# Substitutions in a minibinder against a Paracoccaceae N-acetyltransferase domain-containing protein

Target sequence: MYLETERLVINNLSLNDLQFLTDLDSDPVVRKFIDGKVKNFDETRQYISENIDSYLQLGFGRYAVRSKEDLNPIGICGFLMENYGVDFGYRFSQSAWGRGIAKEAANSVIKYGCDQLKLKKIVGIVLPDNIASEKILISSGFTFVSMDEVWGKTIKKYEIKN

Starting binder: MKTPEEIFEELLSKARDGKLDLETAIKILEKFDLTDKDAEKILNLFAKAFKHGYSPTEARRIFMIIKVALFRVLDESN

Here is the predicted structure of the unmutated complex.
């Protein structure tokens, strides 16, 4: 896949992104808003391999989000099949926070998922205190469904029905 | 009418016999009018079964087969 926005290029994640994603997922501040567990190099390689398998088997996965200026990755955004359905999620380097980048990526990727992938239902999960992420889901068209427990944590569950 | 638990046991039996591939999983699952909640329960049951005594590689392979089969069956039902 390939998407362009005002500031971003979004395309398939590959093993060339391994060092970037290792750096991202070793940051406990980044992981705090996901499941609180950092990942090492080998765990990250396995994550990328499973994501590539998802592209092949399901036609979707998490995508690399790159700055248009230098094409360096600054985060990931996209879809994974989770136990509760097709999950939309993202995470970005701290240097990208507070610049509207996550919202710009989310809007483009959600539109791709609805319009091109024809996904019938997309789930977004946020920790209750992650107000910024919740606002991005709402602005991308998600509506609140319930409070649930995922990975032993209470979460807010949001959905888009396409 | 089988429950999600009964469907899980059938799939797990095929996996233990080395007979679970994508085509087999779809054939088992498409017999039923599964909901998103049924699918979630089946996947949660597999997660519990694989916590102990299974290799990470084999567990991941079986999970991918079940996830793809459920996605395709639910997509066809909608």
């Amino acid at each position: 896949m390939y998407l362009e926005t005002e500031r971003l290029v979004i395309n398939n994640l590959s093993l060339n992104d391994l060092q970037f994603l290792t750096d991202l997922d070793s940051d406990p501040v980044v992981r705090k808003f996901i499941d609180g567990k950092v990942k090492n190099f080998d765990e990250t390689r396995q994550y990328i391999s499973e994501n590539i398998d998802s592209y092949l088997q399901l036609g979707f996965g998490r995508y690399a989000v790159r700055s248009k200026e230098d094409l360096n990755p600054i985060g990931i955004c996209g879809f994974l099949m989770e136990n509760y359905g097709v999950d939309f999620g993202y995470r970005f380097s701290q240097s990208a926070w507070g610049r509207g980048i996550a919202k710009e990526a989310a809007n483009s990727v959600i539109k791709y998922g609805c319009d091109q992938l024809k996904l019938k239902k997309i789930v977004g999960i946020v920790l209750p205190d992650n107000i910024a992420s919740e606002k991005i889901l709402i602005s991308s068209g998600f509506t609140f469904v319930s409070m649930d427990e995922v990975w032993g944590k209470t979460i807010k569950k949001y959905e888009i029905k396409n | 009418m089988k429950t999600p638990e009964e469907i899980f046991e059938e799939l797990l039996s095929k996996a233990r016999d080395g007979k679970l591939d994508l085509e087999t999983a779809i054939k088992i699952l498409e017999k039923f009018d599964l909901t998103d909640k049924d699918a979630e329960k089946i996947l949660n049951l597999f997660a519990k079964a694989f916590k102990h005594g299974y290799s990470p590689t084999e567990a991941r392979r079986i999970f991918m087969i079940i996830k793809v089969a459920l996605f395709r069956v639910l997509d066809e039902s909608n």

None of these binders has been made or tested; all structures and binding effects are predictions.

## 1. p.Asp36Phe

With p.Asp36Phe in helix 3, the binder is less likely to bind, by the model. Asp36 forms a salt bridge with target Lys121, which a phenyl ring cannot do. The variant has no reliable docked position, so blaming the lost charge pair is an inference. The starting binder remains the working design.

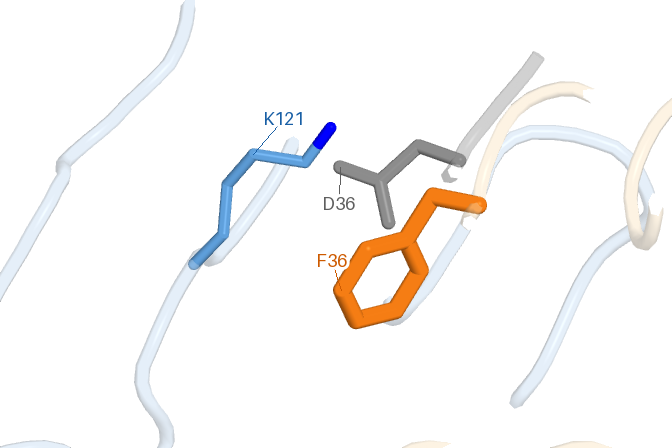
Binder p.Asp36Phe beside target Lys121, with the old side chain gray, the new one orange and the target residue blue. The close-ups each come from a single predicted structure, whose polar contacts are dashed; the text follows the consensus of the predictions, so the two can differ.

## 2. p.Leu43Glu and p.Met64Ala

Combining p.Leu43Glu (helix 3) with p.Met64Ala (helix 4) makes predicted binding less likely. Leu43 rests against target Asn83, while Met64 grazes the target helix from Glu50 to Gln57. The model cannot place the variant with confidence. Either the new charge or the lost bulk could be responsible, and neither substitution is kept.

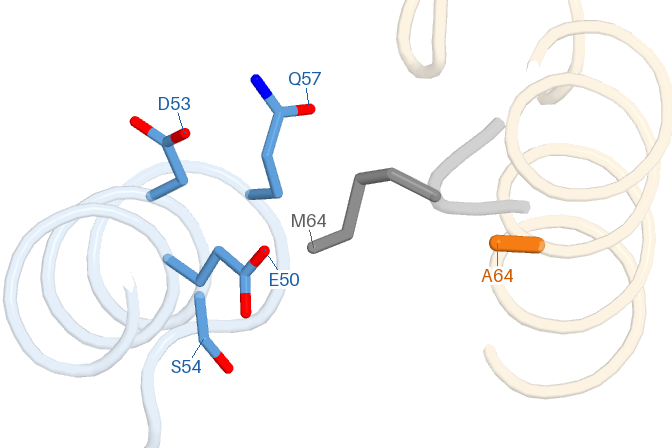
Binder p.Met64Ala with target Glu50, Asp53, Ser54 and Gln57.

## 3. p.Glu40Val

The model rates p.Glu40Val, in helix 3, less likely to bind. Glu40 lies against target loop residues Asn83 and Tyr84. Short, branched valine may lack the reach for this, though the variant's placement is uncertain. Glu40 stays.

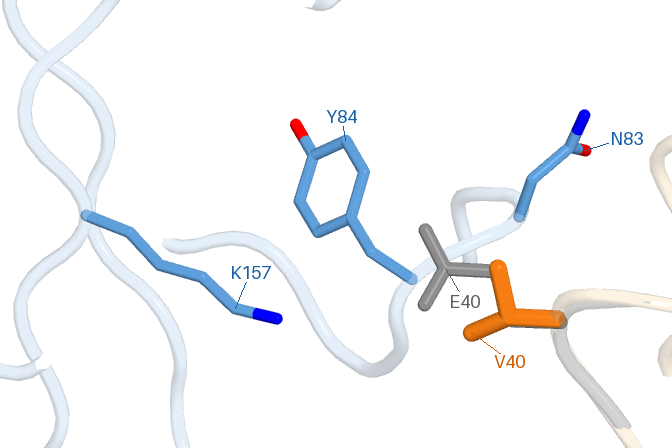
Binder p.Glu40Val, laid onto the earlier design's pose, with target Asn83, Tyr84 and Lys157.

## 4. p.Asp75Gln

Carrying p.Asp75Gln in helix 4, the variant is far more likely to bind, by the model. Asp75 has a salt bridge and a backbone hydrogen bond to target Lys120. Gln75 gives up the salt bridge, keeps the hydrogen bond and adds another to the backbone of target Lys118. A longer, neutral amide seems to suit this loop's main chain, since it can donate hydrogen bonds as well as accept them. This becomes the working design.

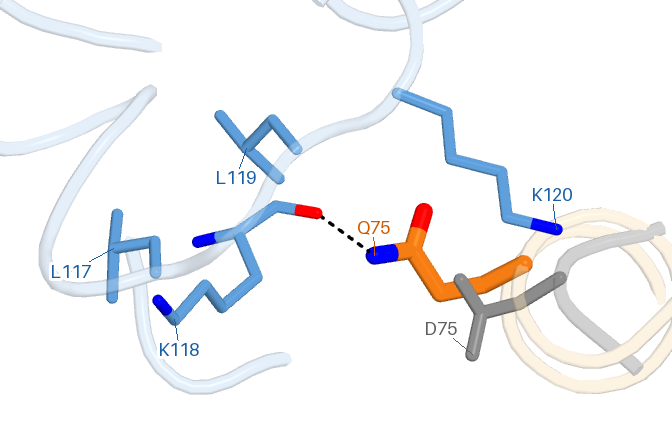
Binder p.Asp75Gln with target Leu117, Lys118, Leu119 and Lys120.

## 5. p.Leu43Met and p.Arg60Gln

Together, p.Leu43Met (helix 3) and p.Arg60Gln (helix 4) make modelled binding far less likely. Met43 still meets target Asn83. Gln60, however, only skims target Gln46 and Glu50, losing arginine's salt bridge to the latter. Binder Lys67 also loses its hydrogen bond to the target Met81 backbone. The missing charge pair is a plausible cause, but it is not isolated. Both substitutions are dropped.

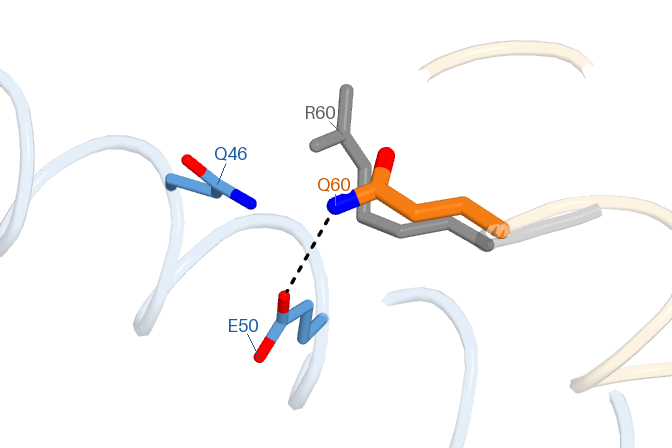
Binder p.Arg60Gln with target Gln46 and Glu50.

## 6. p.Met64Phe and p.Leu70Val

The helix 4 pair p.Met64Phe and p.Leu70Val gives a variant the model finds more likely to bind. In the working design, Met64 sits against target Asp53 and Gln57; Phe64 covers Ser54 too. Val70 touches target Met81, where Leu70 has no stable contact. A broad ring and a better-seated hydrophobic side chain may both improve the fit, and they are carried forward together.

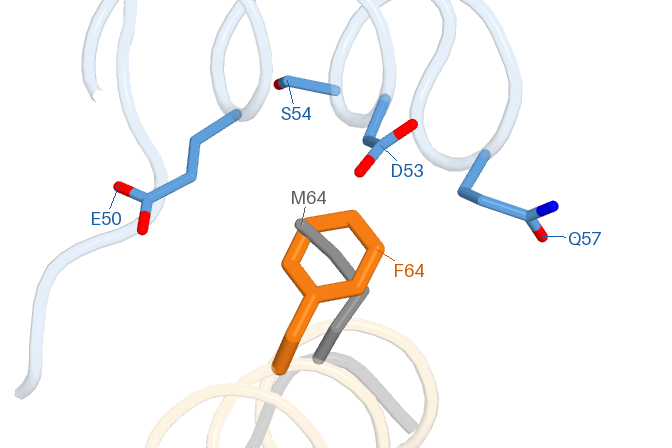
Binder p.Met64Phe with target Glu50, Asp53, Ser54 and Gln57.

## 7. p.Leu22Ala

After p.Leu22Ala in helix 2, predicted binding is about as likely as before. Leu22 only brushes target Gln57, and alanine makes no lasting contact, suggesting that this touch contributes little. The working design keeps Leu22.

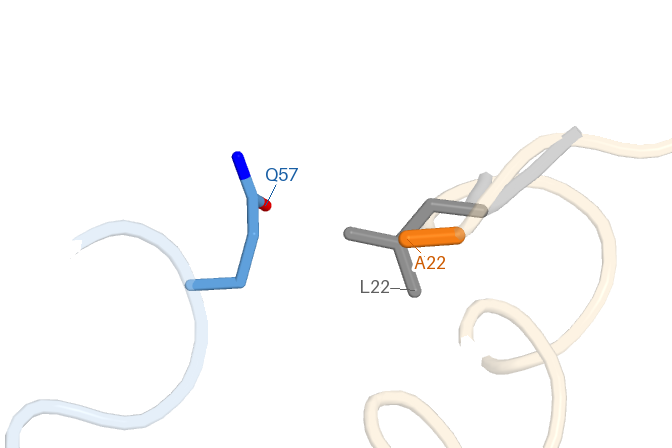
Binder p.Leu22Ala with target Gln57.

## 8. p.Phe63Met and p.Glu76Ala

With p.Phe63Met and p.Glu76Ala, both in helix 4, the binder is more likely to bind, by the model. Before and after, position 63 merely grazes target Asn83, as position 76 does target Lys120. Binder Lys67 gains contact with target Glu82, perhaps through local repacking, but the substituted residues' own contacts do not explain the gain. Both join the working design.

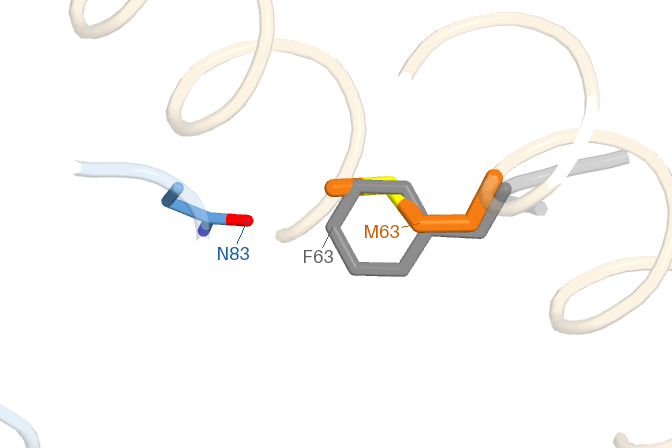
Binder p.Phe63Met with target Asn83.

## 9. p.Ala47Glu and p.Arg60Lys

Introducing p.Ala47Glu (helix 3) and p.Arg60Lys (helix 4) leaves the computed likelihood of binding about level. Glu47 turns a faint touch on target Asn83 into a hydrogen bond. Lys60 preserves the salt bridge to target Glu50, suggesting that either positive side chain can serve. Neither substitution is adopted.

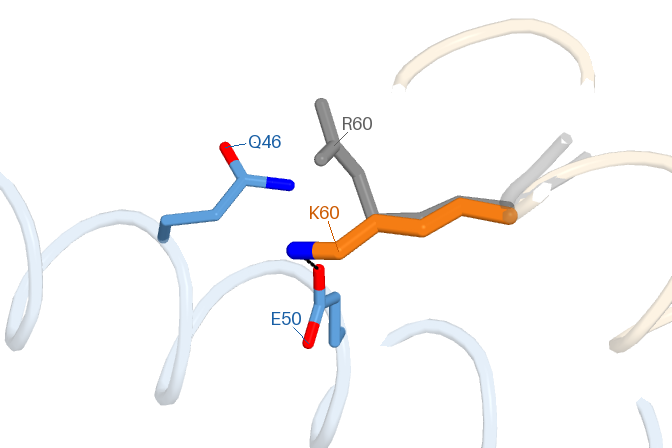
Binder p.Arg60Lys with target Gln46 and Glu50.

## 10. p.Arg60Leu and p.Phe71Val

A variant with p.Arg60Leu and p.Phe71Val in helix 4 is predicted to be far less likely to bind. Leucine cannot replace Arg60's charge pairing with target Glu50. Valine is probably too small for the hydrophobic patch that Phe71 covers: target Leu58, Phe60, Met81, Val86 and Leu119. No dependable complex emerges, and either loss could matter. Both are discarded.

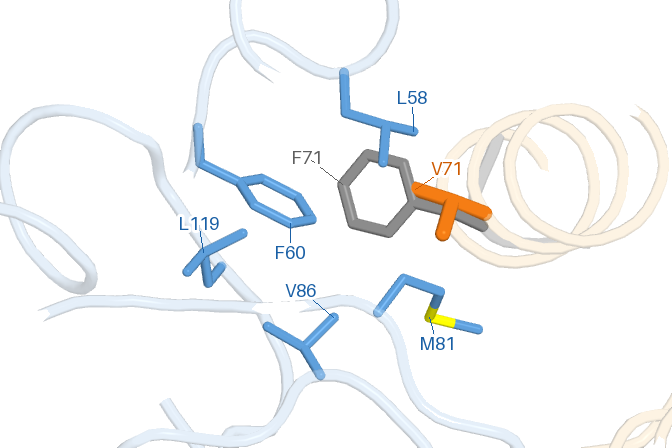
Binder p.Phe71Val with target Leu58, Phe60, Met81, Val86 and Leu119.

## 11. p.Ser55Val and p.Ser77Gln

The loop substitutions p.Ser55Val and p.Ser77Gln leave the binder about equally likely to bind, by the model. Neither residue at position 55 engages the target consistently. Gln77 loses Ser77's backbone hydrogen bond to target Lys120, which therefore looks dispensable. Both serines stay.

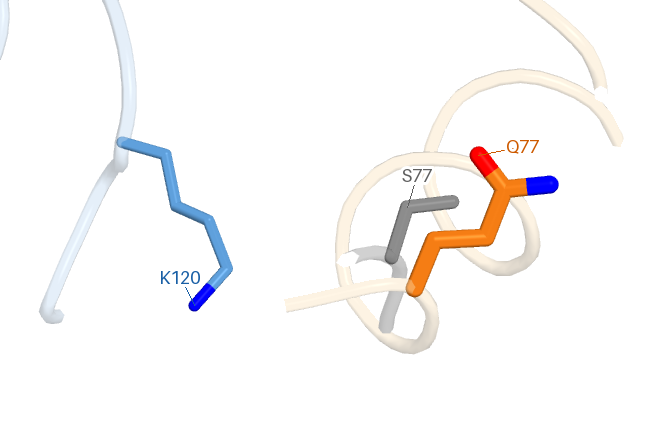
Binder p.Ser77Gln with target Lys120.

## 12. p.Lys14Tyr and p.Ala47Glu

Pairing p.Lys14Tyr (helix 1) with p.Ala47Glu (helix 3) hardly changes the predicted chance of binding. Position 14 has no persistent target contact either way. Glu47 again hydrogen-bonds to target Asn83, without evident benefit. The working design is unchanged.

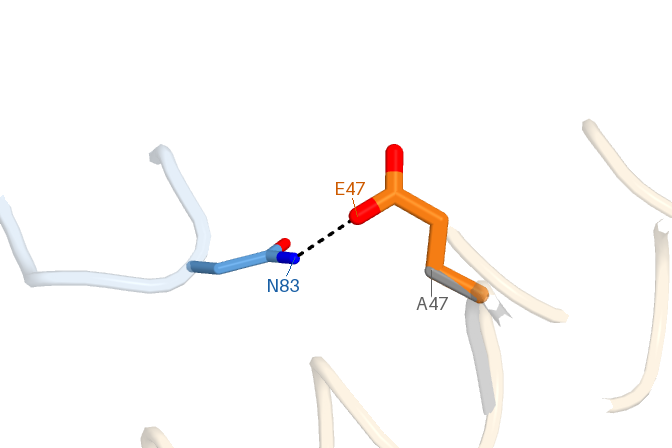
Binder p.Ala47Glu with target Asn83.

## 13. p.Leu43Ser and p.Phe71Tyr

With p.Leu43Ser (helix 3) and p.Phe71Tyr (helix 4), the model considers binding far less likely. Ser43 still contacts target Asn83 and Tyr71 occupies the same hydrophobic patch, although binder Lys67 loses its hydrogen bond to target Met81. Burying tyrosine's hydroxyl among nonpolar groups may be costly, as may shrinking leucine to polar serine. The effects cannot be separated, and both substitutions are rejected.

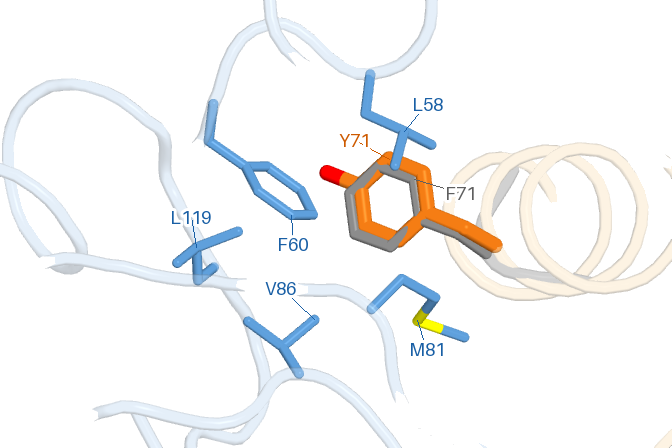
Binder p.Phe71Tyr with target Leu58, Phe60, Met81, Val86 and Leu119.

## 14. p.Glu40Asp

On its own, p.Glu40Asp in helix 3 makes the binder far less likely to bind, by the model. Glu40 fits against target Asn83 and Tyr84, whereas Asp40 scarcely reaches them or Gly85. Hydrogen bonds from binder Asn44 to target Asn83 and from binder Lys67 to target Met81 also disappear. Since the charge is unchanged, length appears to matter, consistent with the valine variant. Glu40 is retained.

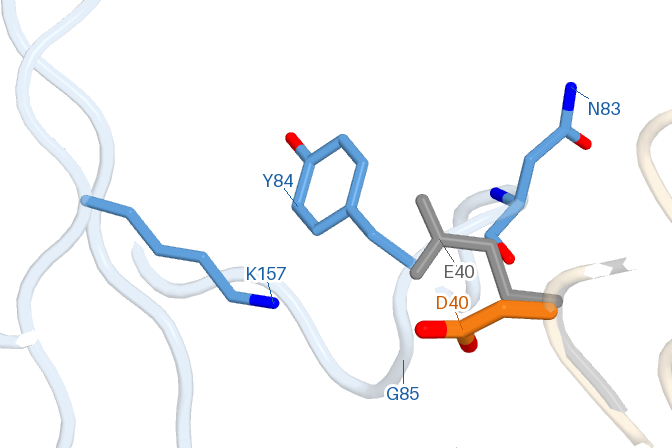
Binder p.Glu40Asp with target Asn83, Tyr84, Gly85 and Lys157.

## 15. p.Lys67Ile

The helix 4 substitution p.Lys67Ile makes predicted binding far less likely. Lys67 lies along target Met81 and Glu82 and hydrogen-bonds to the Met81 backbone. Isoleucine has neither its reach nor its charged tip, which may be why the model finds no convincing arrangement. Lys67 stays.

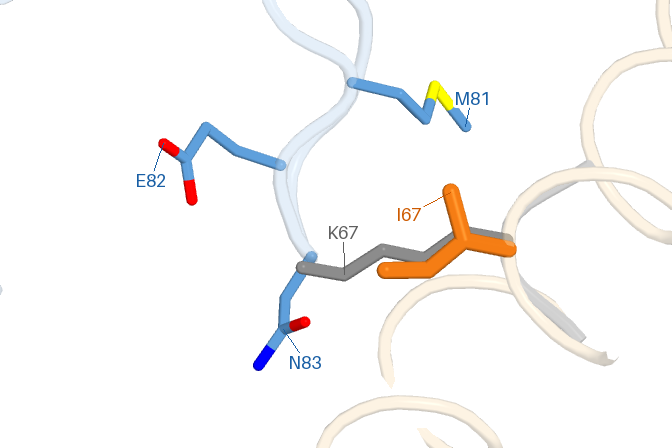
Binder p.Lys67Ile with target Met81, Glu82 and Asn83.

## 16. p.Ala47Glu

Tried alone, p.Ala47Glu in helix 3 leaves modelled binding about as likely as for the working design. Glu47 gains its hydrogen bond to target Asn83, while binder Lys67 loses its own to target Met81. Losing that bond is thus unlikely to explain the large drops in variants 5, 13 and 14 by itself. Ala47 remains.

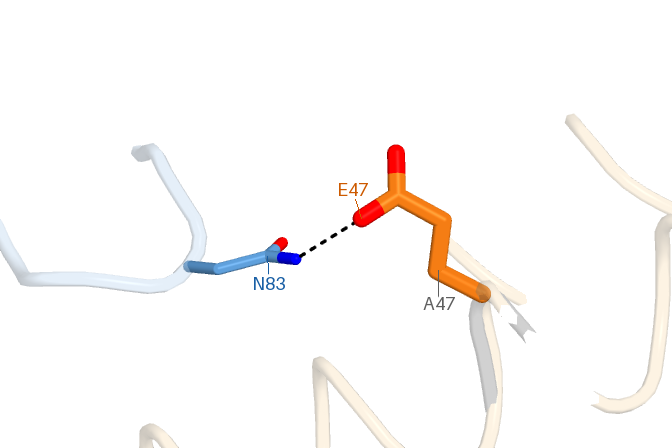
Binder p.Ala47Glu beside target Asn83.

## 17. p.Ala47Glu and p.Ser77Gln

For p.Ala47Glu (helix 3) with p.Ser77Gln (C-terminal loop), the model sees little difference in the likelihood of binding. A hydrogen bond to target Asn83 appears, and the one from position 77 to target Lys120 goes. Such bonds may offer little over bonding to water. Neither substitution is carried forward.

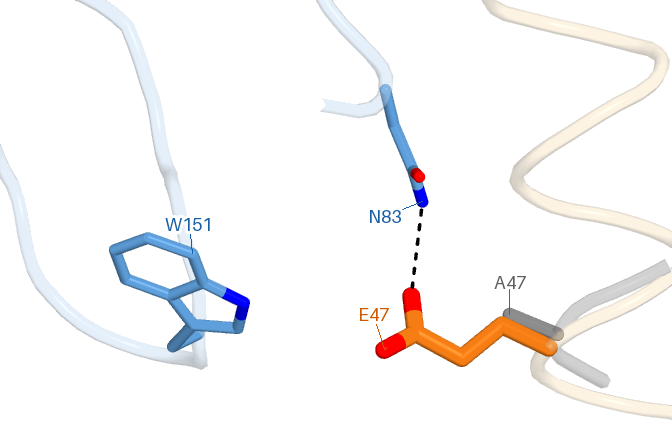
Binder p.Ala47Glu with target Asn83 and Trp151.

## 18. p.Phe46Leu and p.Tyr54Ala

The variant with p.Phe46Leu (helix 3) and p.Tyr54Ala (the following loop) is similarly likely to bind, by the model. Neither position holds a target contact before or after, and binder Lys67's hydrogen bond to target Met81 again lapses without apparent cost. The working design stands.

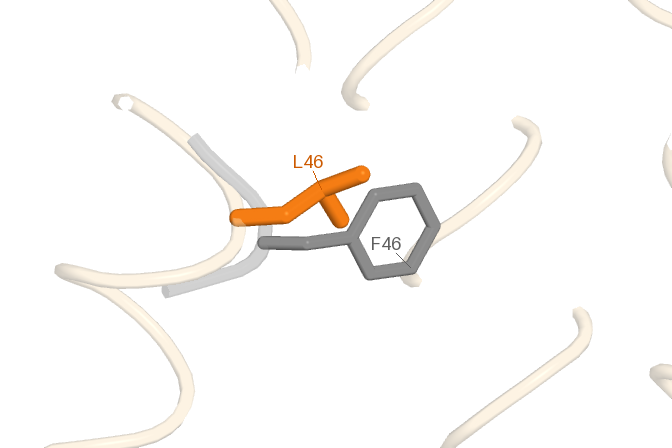
Binder p.Phe46Leu, with no target residue close enough to be drawn.

## What the predictions favor

The best design overall is variant 8: MKTPEEIFEELLSKARDGKLDLETAIKILEKFDLTDKDAEKILNLFAKAFKHGYSPTEARRIMFIIKVAVFRVLQASN

It carries p.Phe63Met, p.Met64Phe, p.Leu70Val, p.Asp75Gln and p.Glu76Ala. By the model, it is far more likely to bind than the start, and its interface is confidently predicted.

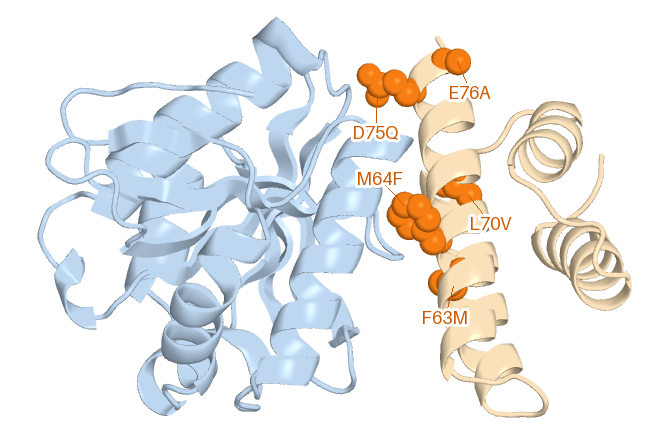
The final complex, with the target pale blue, the binder pale orange and side chains that differ from the start as orange spheres.

Binder helix 4 carries most of the interface. The predictions favor phenylalanine at 71 for the hydrophobic patch around target Phe60, lysine at 67 along target Met81 and Glu82, and a positive residue at 60 facing target Glu50. The evidence for 60 and 71 comes from paired substitutions. The clearest single gain is glutamine at 75, whose amide finally bonds to the backbone of target Lys118 and Lys120. Binder Phe64 with Val70, and Met63 with Ala76, are supported only as pairs.

On helix 3, the predictions favor acidic Asp36 opposite target Lys121, with full-length Glu40, hydrophobic Leu43 and hydrogen-bonding Asn44 around target Asn83. An extra hydrogen bond from position 47 brings no clear gain. The model argues against shortening 40 or 67 and removing the charge at 36, and, less certainly, against neutralizing 60, replacing Leu43, or making 71 smaller or more polar.